Mutating a minibinder against a Rho termination factor N-terminal domain-containing protein

The target was a Rho termination factor N-terminal domain-containing protein.

Target sequence: MAMKMENISNGKVIGIGEVTILPGEVKEIPAAYEASPILEVYKKMGFARITGKVSAPAKTQEEVEAEKKAAAEKAAADAEELRKARLASLEGISEEGLASLANELGINPAECKDQADVLKKVKAALTKKK

Starting binder: NIAARTMYILDLLEQDMSDSELRRIIRQLQRMIREPRRMLRDRGGRMSKIARIETKSWILLLKNLIDMIEDELRENRRRRHHHHQ

Predicted starting complex, target first:
Amino acid sequence: MAMKMENISNGKVIGIGEVTILPGEVKEIPAAYEASPILEVYKKMGFARITGKVSAPAKTQEEVEAEKKAAAEKAAADAEELRKARLASLEGISEEGLASLANELGINPAECKDQADVLKKVKAALTKKK
Amino acid sequence: NIAARTMYILDLLEQDMSDSELRRIIRQLQRMIREPRRMLRDRGGRMSKIARIETKSWILLLKNLIDMIEDELRENRRRRHHHHQ
Repeated sequence: MAMKMENISNGKVIGIGEVTILPGEVKEIPAAYEASPILEVYKKMGFARITGKVSAPAKTQEEVEAEKKAAAEKAAADAEELRKARLASLEGISEEGLASLANELGINPAECKDQADVLKKVKAALTKKK
Repeated sequence: NIAARTMYILDLLEQDMSDSELRRIIRQLQRMIREPRRMLRDRGGRMSKIARIETKSWILLLKNLIDMIEDELRENRRRRHHHHQ
């Protein structure tokens, strides 16, 4: 039986990936999202119940490891895409958006000389390889 | 990391929190939403499908979390008014 997500929230719409779940609905979760942190957050909030665990198809150990490796590679690619999107957003970023991003990176705009200094430090932080 | 920050906030919410602390958390969540929302608005056509979908999913989740905290604040206010009546 495929993993399913029930929306047990009080009138809120929840979603994961391309799936949107209305209050009281139960929908199948695509396999790619079965380990998504979004699921764990909604469970902790009390908005979702997960049923029908991924146990019906027996998987070899090799298939489990390949799926874990593929998921890790996808997560890394998605993180790189997000990093690239944040770098691209700097070209038209508002003063408010720049301050928000700086704070997320641990850069205090009050310690910078001006907006150009903030932008320089944010850009440097985003271009560094982990 | 949006997931780690969100989970930390959920751990904080398990504690007995004042209205003032709850409002501070709402402001933090609103700050967490601004950049993803701006990226979708300004650069959505340049984002990959995966990045767009993930960003939208997190924005929806964070909005739901803010609503949950606002509901708690309203319930706290109601309890104080009924107590004084």

Nothing here was measured; all structures and outcomes are computed predictions.

Trial 1. The L60W, D71A variant was compared with the starting design, and its predicted binding was worse. On binder helix 3, L60 had rested against target I14, whereas the larger tryptophan met V13 and G15 in a shifted pose, hydrogen-bonding to the V13 backbone. D71A removed a marginal contact with target K12. The new contacts may not have compensated for those lost, and neither mutation was kept.

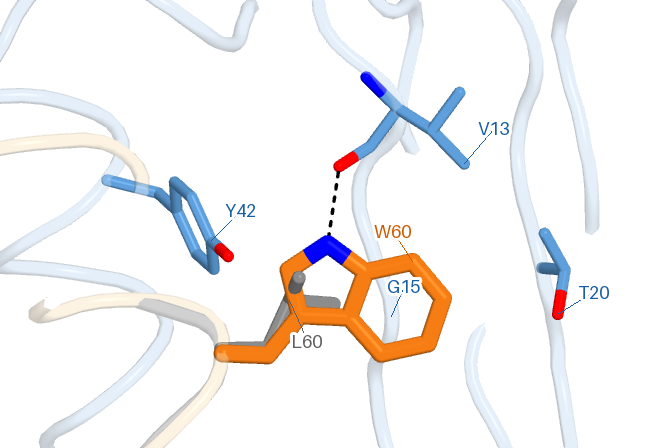
L60W near target V13, G15, T20 and Y42, with the old binder overlaid on the new pose (old side chain gray, new orange, target residues blue). In every panel, a dashed line is a polar contact in that particular model; the text goes by what most predictions agree on, which may be fewer bonds.

Trial 2. In the predictions, T6A with I53T appeared to boost binding. On helix 3, T53 kept isoleucine's contacts with target G17 and E18 and added a hydrogen bond to Y33. On helix 1, the smaller A6 only grazed target V41, and the pose shifted. Threonine's hydroxyl plausibly suited this partly polar patch, although neither mutation was tested alone. This became the running best.

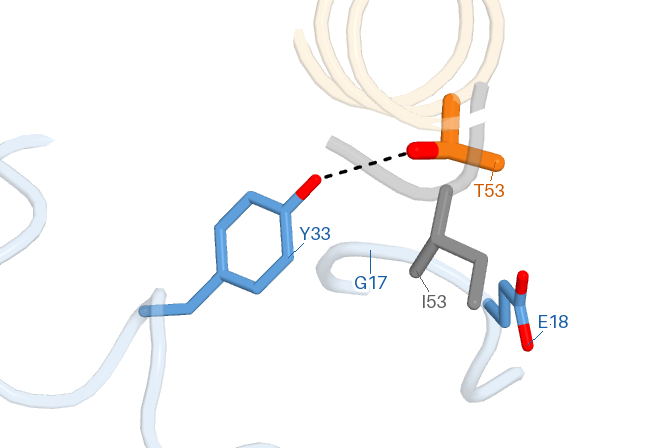
I53T beside target G17, E18 and Y33.

Trial 3. The binder bearing R43H, R46E, K56R and L61V was predicted to perform like the running best. Binder positions 43, 46 and 56 had no lasting target contact before or after. V61 still lay against target I38, V41 and Y42, though a backbone hydrogen bond to Y42 disappeared and binder N64 gained packing there. A smaller hydrophobic residue seemed tolerable, but nothing was carried forward.

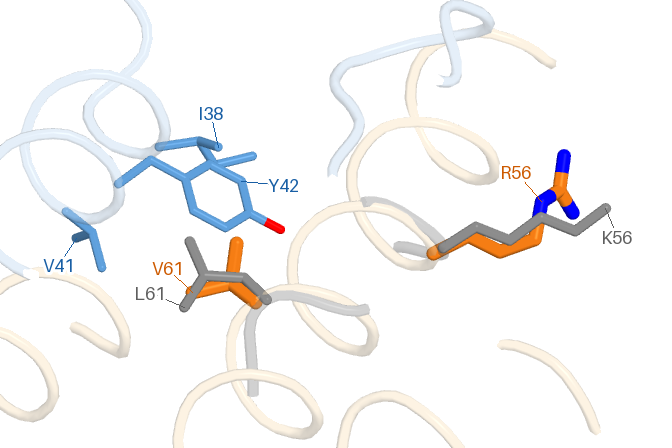
L61V and K56R, with target I38, V41 and Y42.

Trial 4. With A6L and I50F, the binder ranked alongside the running best in predicted binding. L6 settled against target V41 and F50 against target Y33, replacing two glancing contacts as the pose shifted. The added hydrophobic packing brought no evident net benefit, and the pair was set aside.

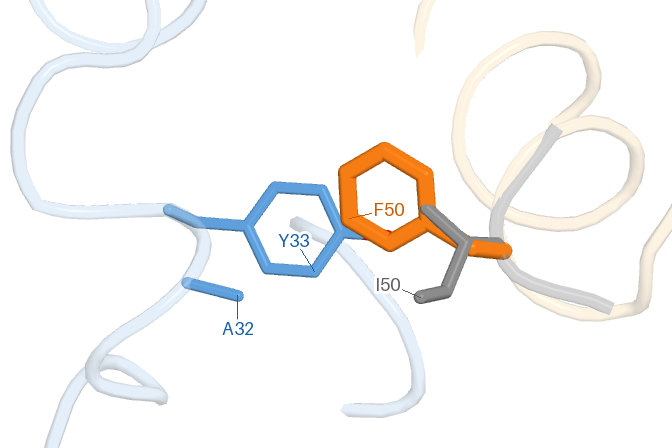
I50F near target A32 and Y33, with the old binder overlaid on the new pose.

Trial 5. The A6T, R43L variant was judged equivalent to the running best in modelled binding. T6 restored packing against target V41, while L43, on helix 2, brushed target D78 and L82. In the shifted pose, binder E54 gained a hydrogen bond to target S36 and L61 lost its backbone bond to target Y42. The variant was not kept, but it suggested that I53T had mattered more than T6A in trial 2.

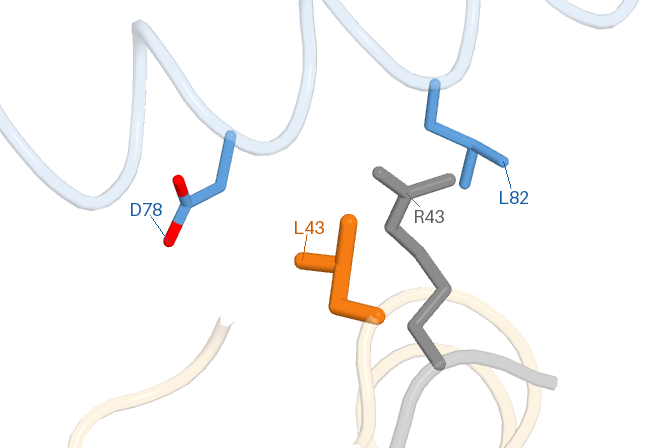
R43L near target D78 and L82, with the old binder overlaid on the new pose.

Trial 6. K49R with D71Q appeared neutral for predicted binding. Arginine preserved the positive charge at binder position 49 and its salt bridge to target E18. Uncharged Q71 lost the salt bridge to target K12, but binder D67 formed one instead, perhaps compensating. The running best stood.

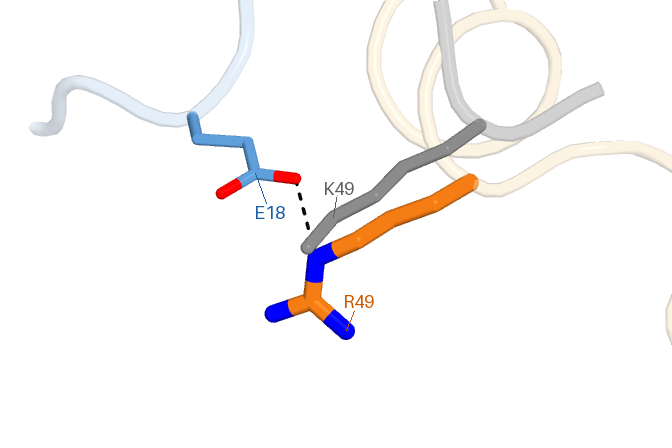
K49R beside target E18.

Trial 7. The binder bearing R43H, R46Q, W58L and L65M performed like the running best in the calculations. Replacing tryptophan's broad ring with leucine kept contact with target I38 but lost P37. M65 met target M45 as leucine had, and positions 43 and 46 stayed off the interface. The pose shifted, bringing binder E54 to target Y33 and S36, and S57 to target I16, while L61 lost its backbone bond. Gains may have balanced losses; nothing was retained.

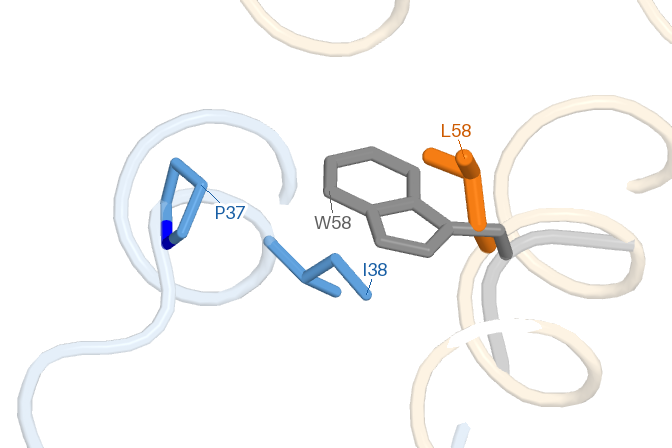
W58L beside target P37 and I38.

Trial 8. With R43Y and L61V, the binder was expected to bind about as well as the running best. The pose shifted, and Y43 reached target R86 and L101, where arginine had made no stable contact. V61 again kept target I38, V41 and Y42 without the backbone hydrogen bond. Valine still looked acceptable, but the running best was unchanged.

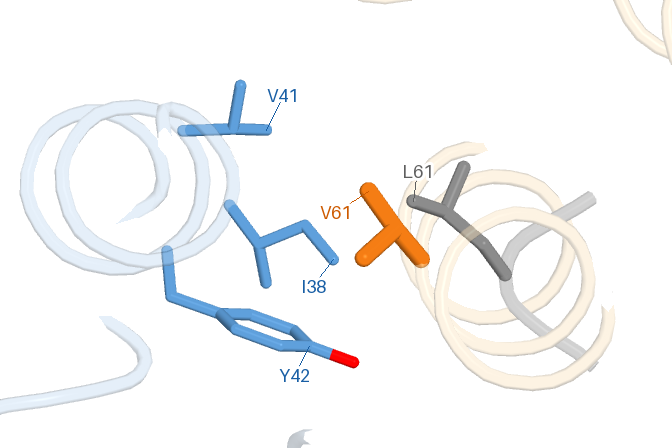
L61V among target I38, V41 and Y42.

Trial 9. The M47I, L60I, L61K, N64L variant was set against the running best, and its predicted binding was far worse. No reliable pose emerged, so only the old contacts offered clues. L61K put a charge where leucine had met target I38, V41 and Y42, and burying a charge is usually costly. N64L removed an amide that hydrogen-bonded to target Y42 and the V13 backbone. Either looked more damaging than the conservative changes at 60, beside target I14, or 47, in a non-contacting loop. All were discarded.

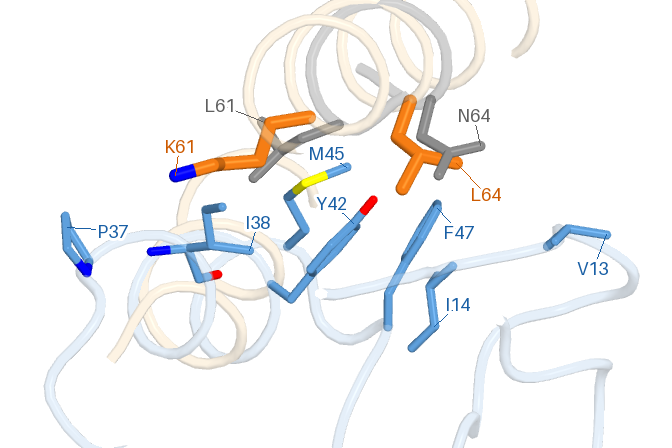
N64L and L61K placed on the earlier design's pose, with target V13, I14, P37, I38, Y42, M45 and F47.

Trial 10. As modelled, E14Q, E35K, R43A and D67Q together appeared neutral. Q14 gave up a salt bridge to target K44, while Q67 made fuller contact with target K12 than aspartate had. Binder positions 35 and 43 remained without steady partners. The E14 bridge thus seemed dispensable in this combination, which was not adopted.

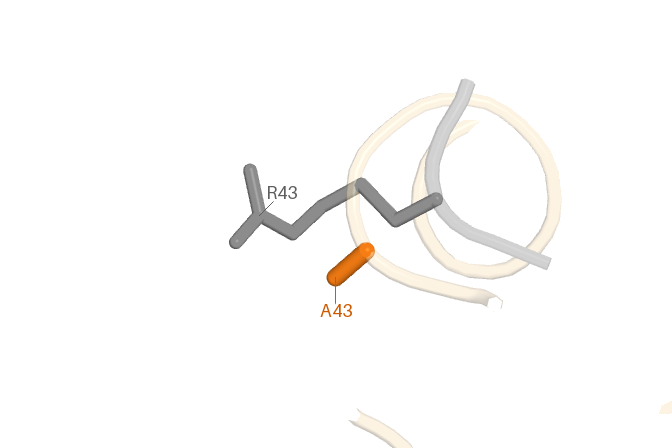
R43A, with the old binder overlaid on the new pose and no target residue near enough to draw.

Trial 11. The binder bearing R46Q and S57G was predicted to outperform the running best. Position 46 had no stable contact either way. Glycine lost serine's hydrogen bond to the target G17 backbone and only skimmed I38. Meanwhile, binder T53 gained packing against target Y33, E54 gained a hydrogen bond to target S36, and L61 lost its backbone bond. Removing a side chain may have let helix 3 settle better, though R46Q could also have contributed. Both entered the running best.

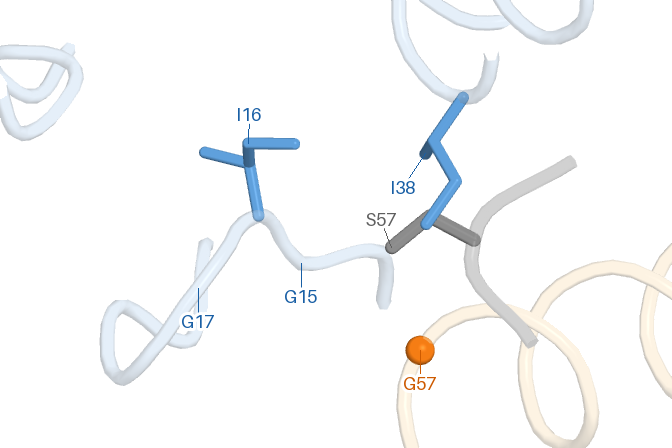
S57G near target G15, I16, G17 and I38.

Trial 12. With Y8A, T53I, L61A and I69V, the binder ranked below the running best in predicted binding. L61 had spanned target I38, V41, Y42 and M45, but alanine's methyl reached only Y42. I53 kept threonine's packing partners, and positions 8 and 69 stayed out of contact. An underfilled hydrophobic patch was a plausible cause, despite new packing of binder N64 and M68 against target Y42 and M45, respectively. The set was dropped.

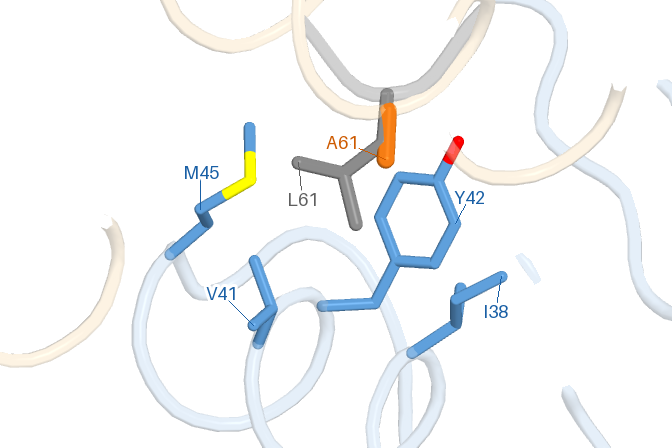
L61A with target I38, V41, Y42 and M45.

Trial 13. R24A with Q28R appeared to leave computed binding about the same. Neither helix 2 position had engaged the target before. Now R28 formed a salt bridge with target E81 and A24 brushed L82, while binder A4, R5 and Y8 reached target A71, D78 and A75. Touching this additional surface gave no apparent advantage, and the pair was not kept.

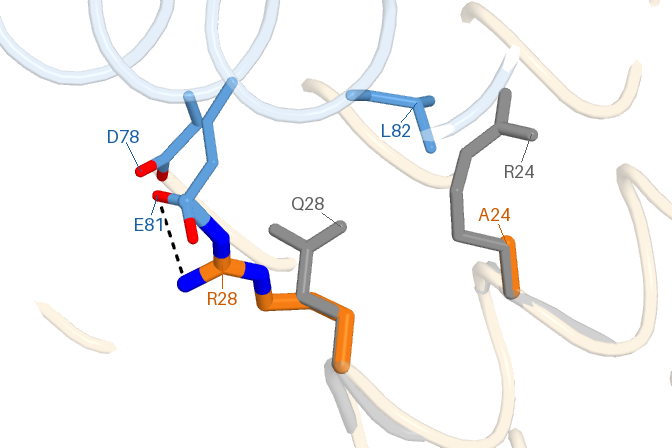
Q28R and R24A near target D78, E81 and L82, with the old binder overlaid on the new pose.

Trial 14. The M7W, E14N, L60Y, D67Y variant was judged far worse than the running best in predicted binding. W7 added target E40 to methionine's V41 and K44 contacts, and Y67 leaned on target K12. However, N14 lost the K44 salt bridge, T53 lost target E18, and Y60 left target I14 for V13 and G15. That last change echoed trial 1, suggesting that aromatic rings fit poorly at 60, though neither trial isolated this. The variant was rejected.

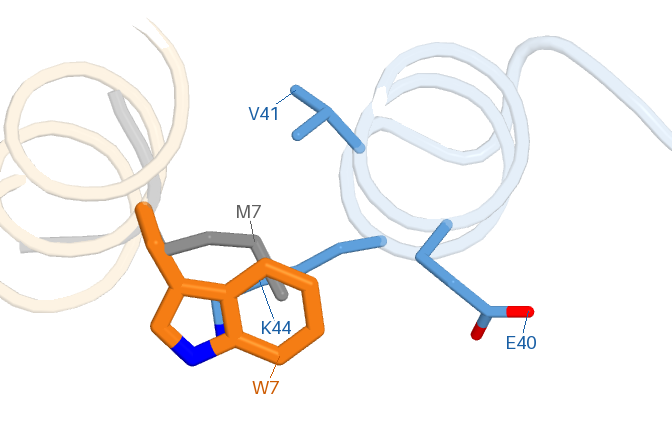
M7W beside target E40, V41 and K44.

Trial 15. The binder bearing A51W, W58L, L61Y and N64F was predicted to underperform the running best by a wide margin. Its placement was too uncertain to assign contacts. Y61 may have crowded the patch that leucine had filled, and F64 could not supply asparagine's hydrogen bonds to target V13 and Y42. W58L also shrank a side chain covering target P37, I38 and V41, while A51 had lacked a target partner. None was kept.

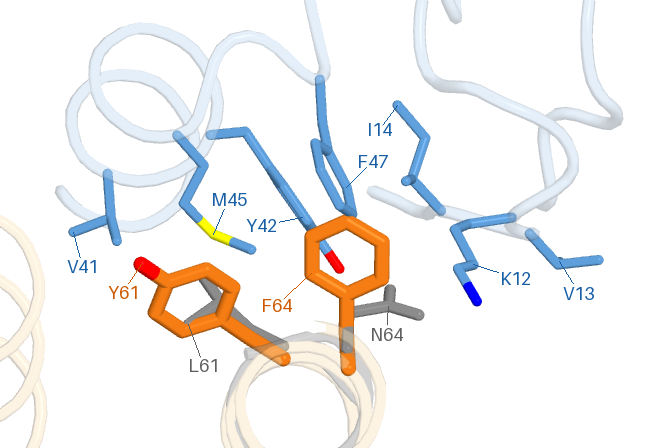
N64F and L61Y placed on the earlier design's pose, with target K12, V13, I14, V41, Y42, M45 and F47.

Trial 16. With N1S, E21D, L61V and L65M, the binder ranked above the running best in predicted binding. V61 kept target I38, V41 and Y42 but released M45, which position 65 still touched. Binder A6 gained packing against target V41, and N64 against Y42; positions 1 and 21 remained off the interface. Compact valine and flexible methionine may have fitted well together, but each had appeared in neutral variants, and the contacts did not settle the cause. All four were carried forward.

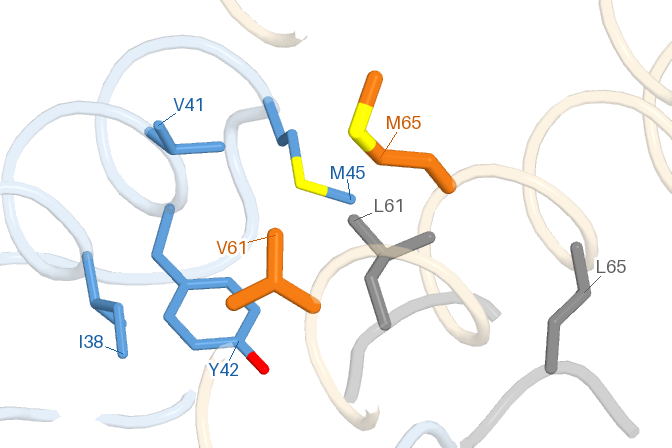
L61V and L65M with target I38, V41, Y42 and M45.

Trial 17. The A3Q, L10I, D11N, E54I variant was compared with the running best, and its modelled binding was worse. Q3 retained target P37, and I10 retained K44 and M45. N11 exchanged a salt bridge with target K44 for a hydrogen bond, while I54 lost the bond to target S36 and only grazed Y33 and I38. The pose shifted, costing binder A6 and I50 their packing. The lost polar interactions were plausible causes, and the set was discarded.

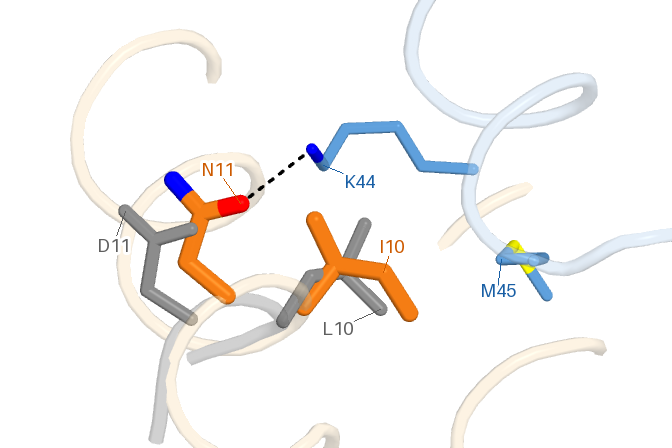
L10I and D11N near target K44 and M45, with the old binder overlaid on the new pose.

Trial 18. In the predictions, A3S with L10I appeared neutral. S3 still met target P37 and I10 still met K44 and M45, although binder V61 lost target V41. This tolerance made L10I a less likely culprit in trial 17. The running best remained in place.

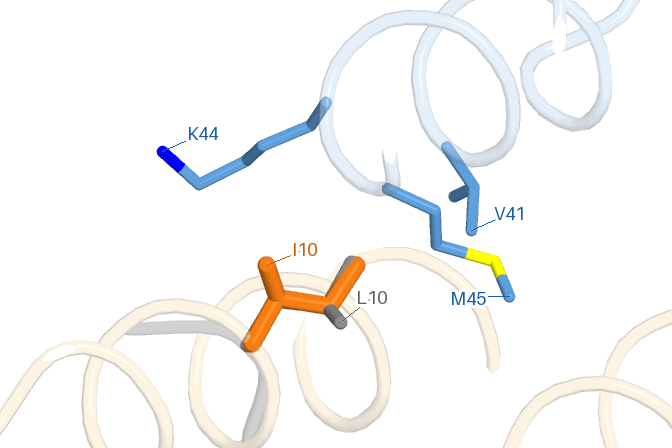
L10I beside target V41, K44 and M45.

Trial 19. The binder bearing L10F and I50V underperformed the running best in computed binding. F10 added target V41 to leucine's K44 and M45 contacts, and V50 kept target Y33. Elsewhere, binder D11 lost its salt bridge to target K44 and M68 lost target F47. The bulky ring may have disturbed more than it added, and neither mutation was kept.

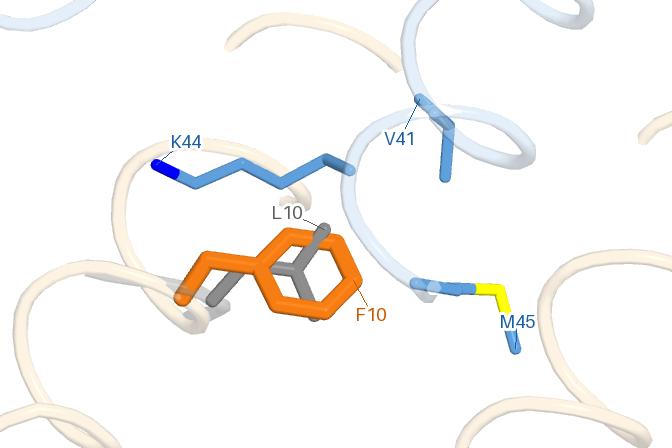
L10F near target V41, K44 and M45, with the old binder overlaid on the new pose.

The best design overall came from trial 16 and carried N1S, T6A, E21D, R46Q, I53T, S57G, L61V and L65M. It was predicted to bind far better than the starting design, with a confidently modelled interface.

Final binder: SIAARAMYILDLLEQDMSDSDLRRIIRQLQRMIREPRRMLRDRGGQMSKIARTETKGWILVLKNMIDMIEDELRENRRRRHHHHQ

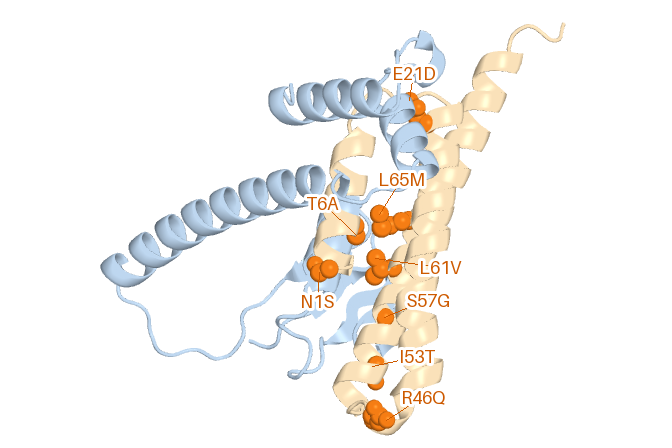
The final complex, with the target pale blue, the binder pale orange and side chains that differ from the start as orange spheres.

Against this target, the predictions favored a helix 3 face built around moderately sized hydrophobic residues: leucine at 60 against target I14, valine or leucine at 61 against I38, V41 and Y42, and methionines at 65 and 68 against M45 and F47. Binder I50 and W58 extended that face. The favored designs also had asparagine at 64 bonding to target Y42 and the V13 backbone, glutamate at 54 bonding to S36, threonine at 53 beside Y33, and glycine at 57. On helix 1, they kept small residues at 3 and 6, with nonpolar M7 and L10 and acidic D11 and E14 around target K44. An acid at 71 paired with target K12 but seemed replaceable.

The predictions disfavored variants with aromatic residues at binder positions 10 or 60, alanine, lysine or tyrosine at 61, hydrophobic residues at 54 or 64, or a lost salt bridge at 11. Each warning is an inference from mutations made in combination. Extra contacts from helix 2 brought no predicted gain, so the predictions favored a good fit at the main site over a larger contact surface.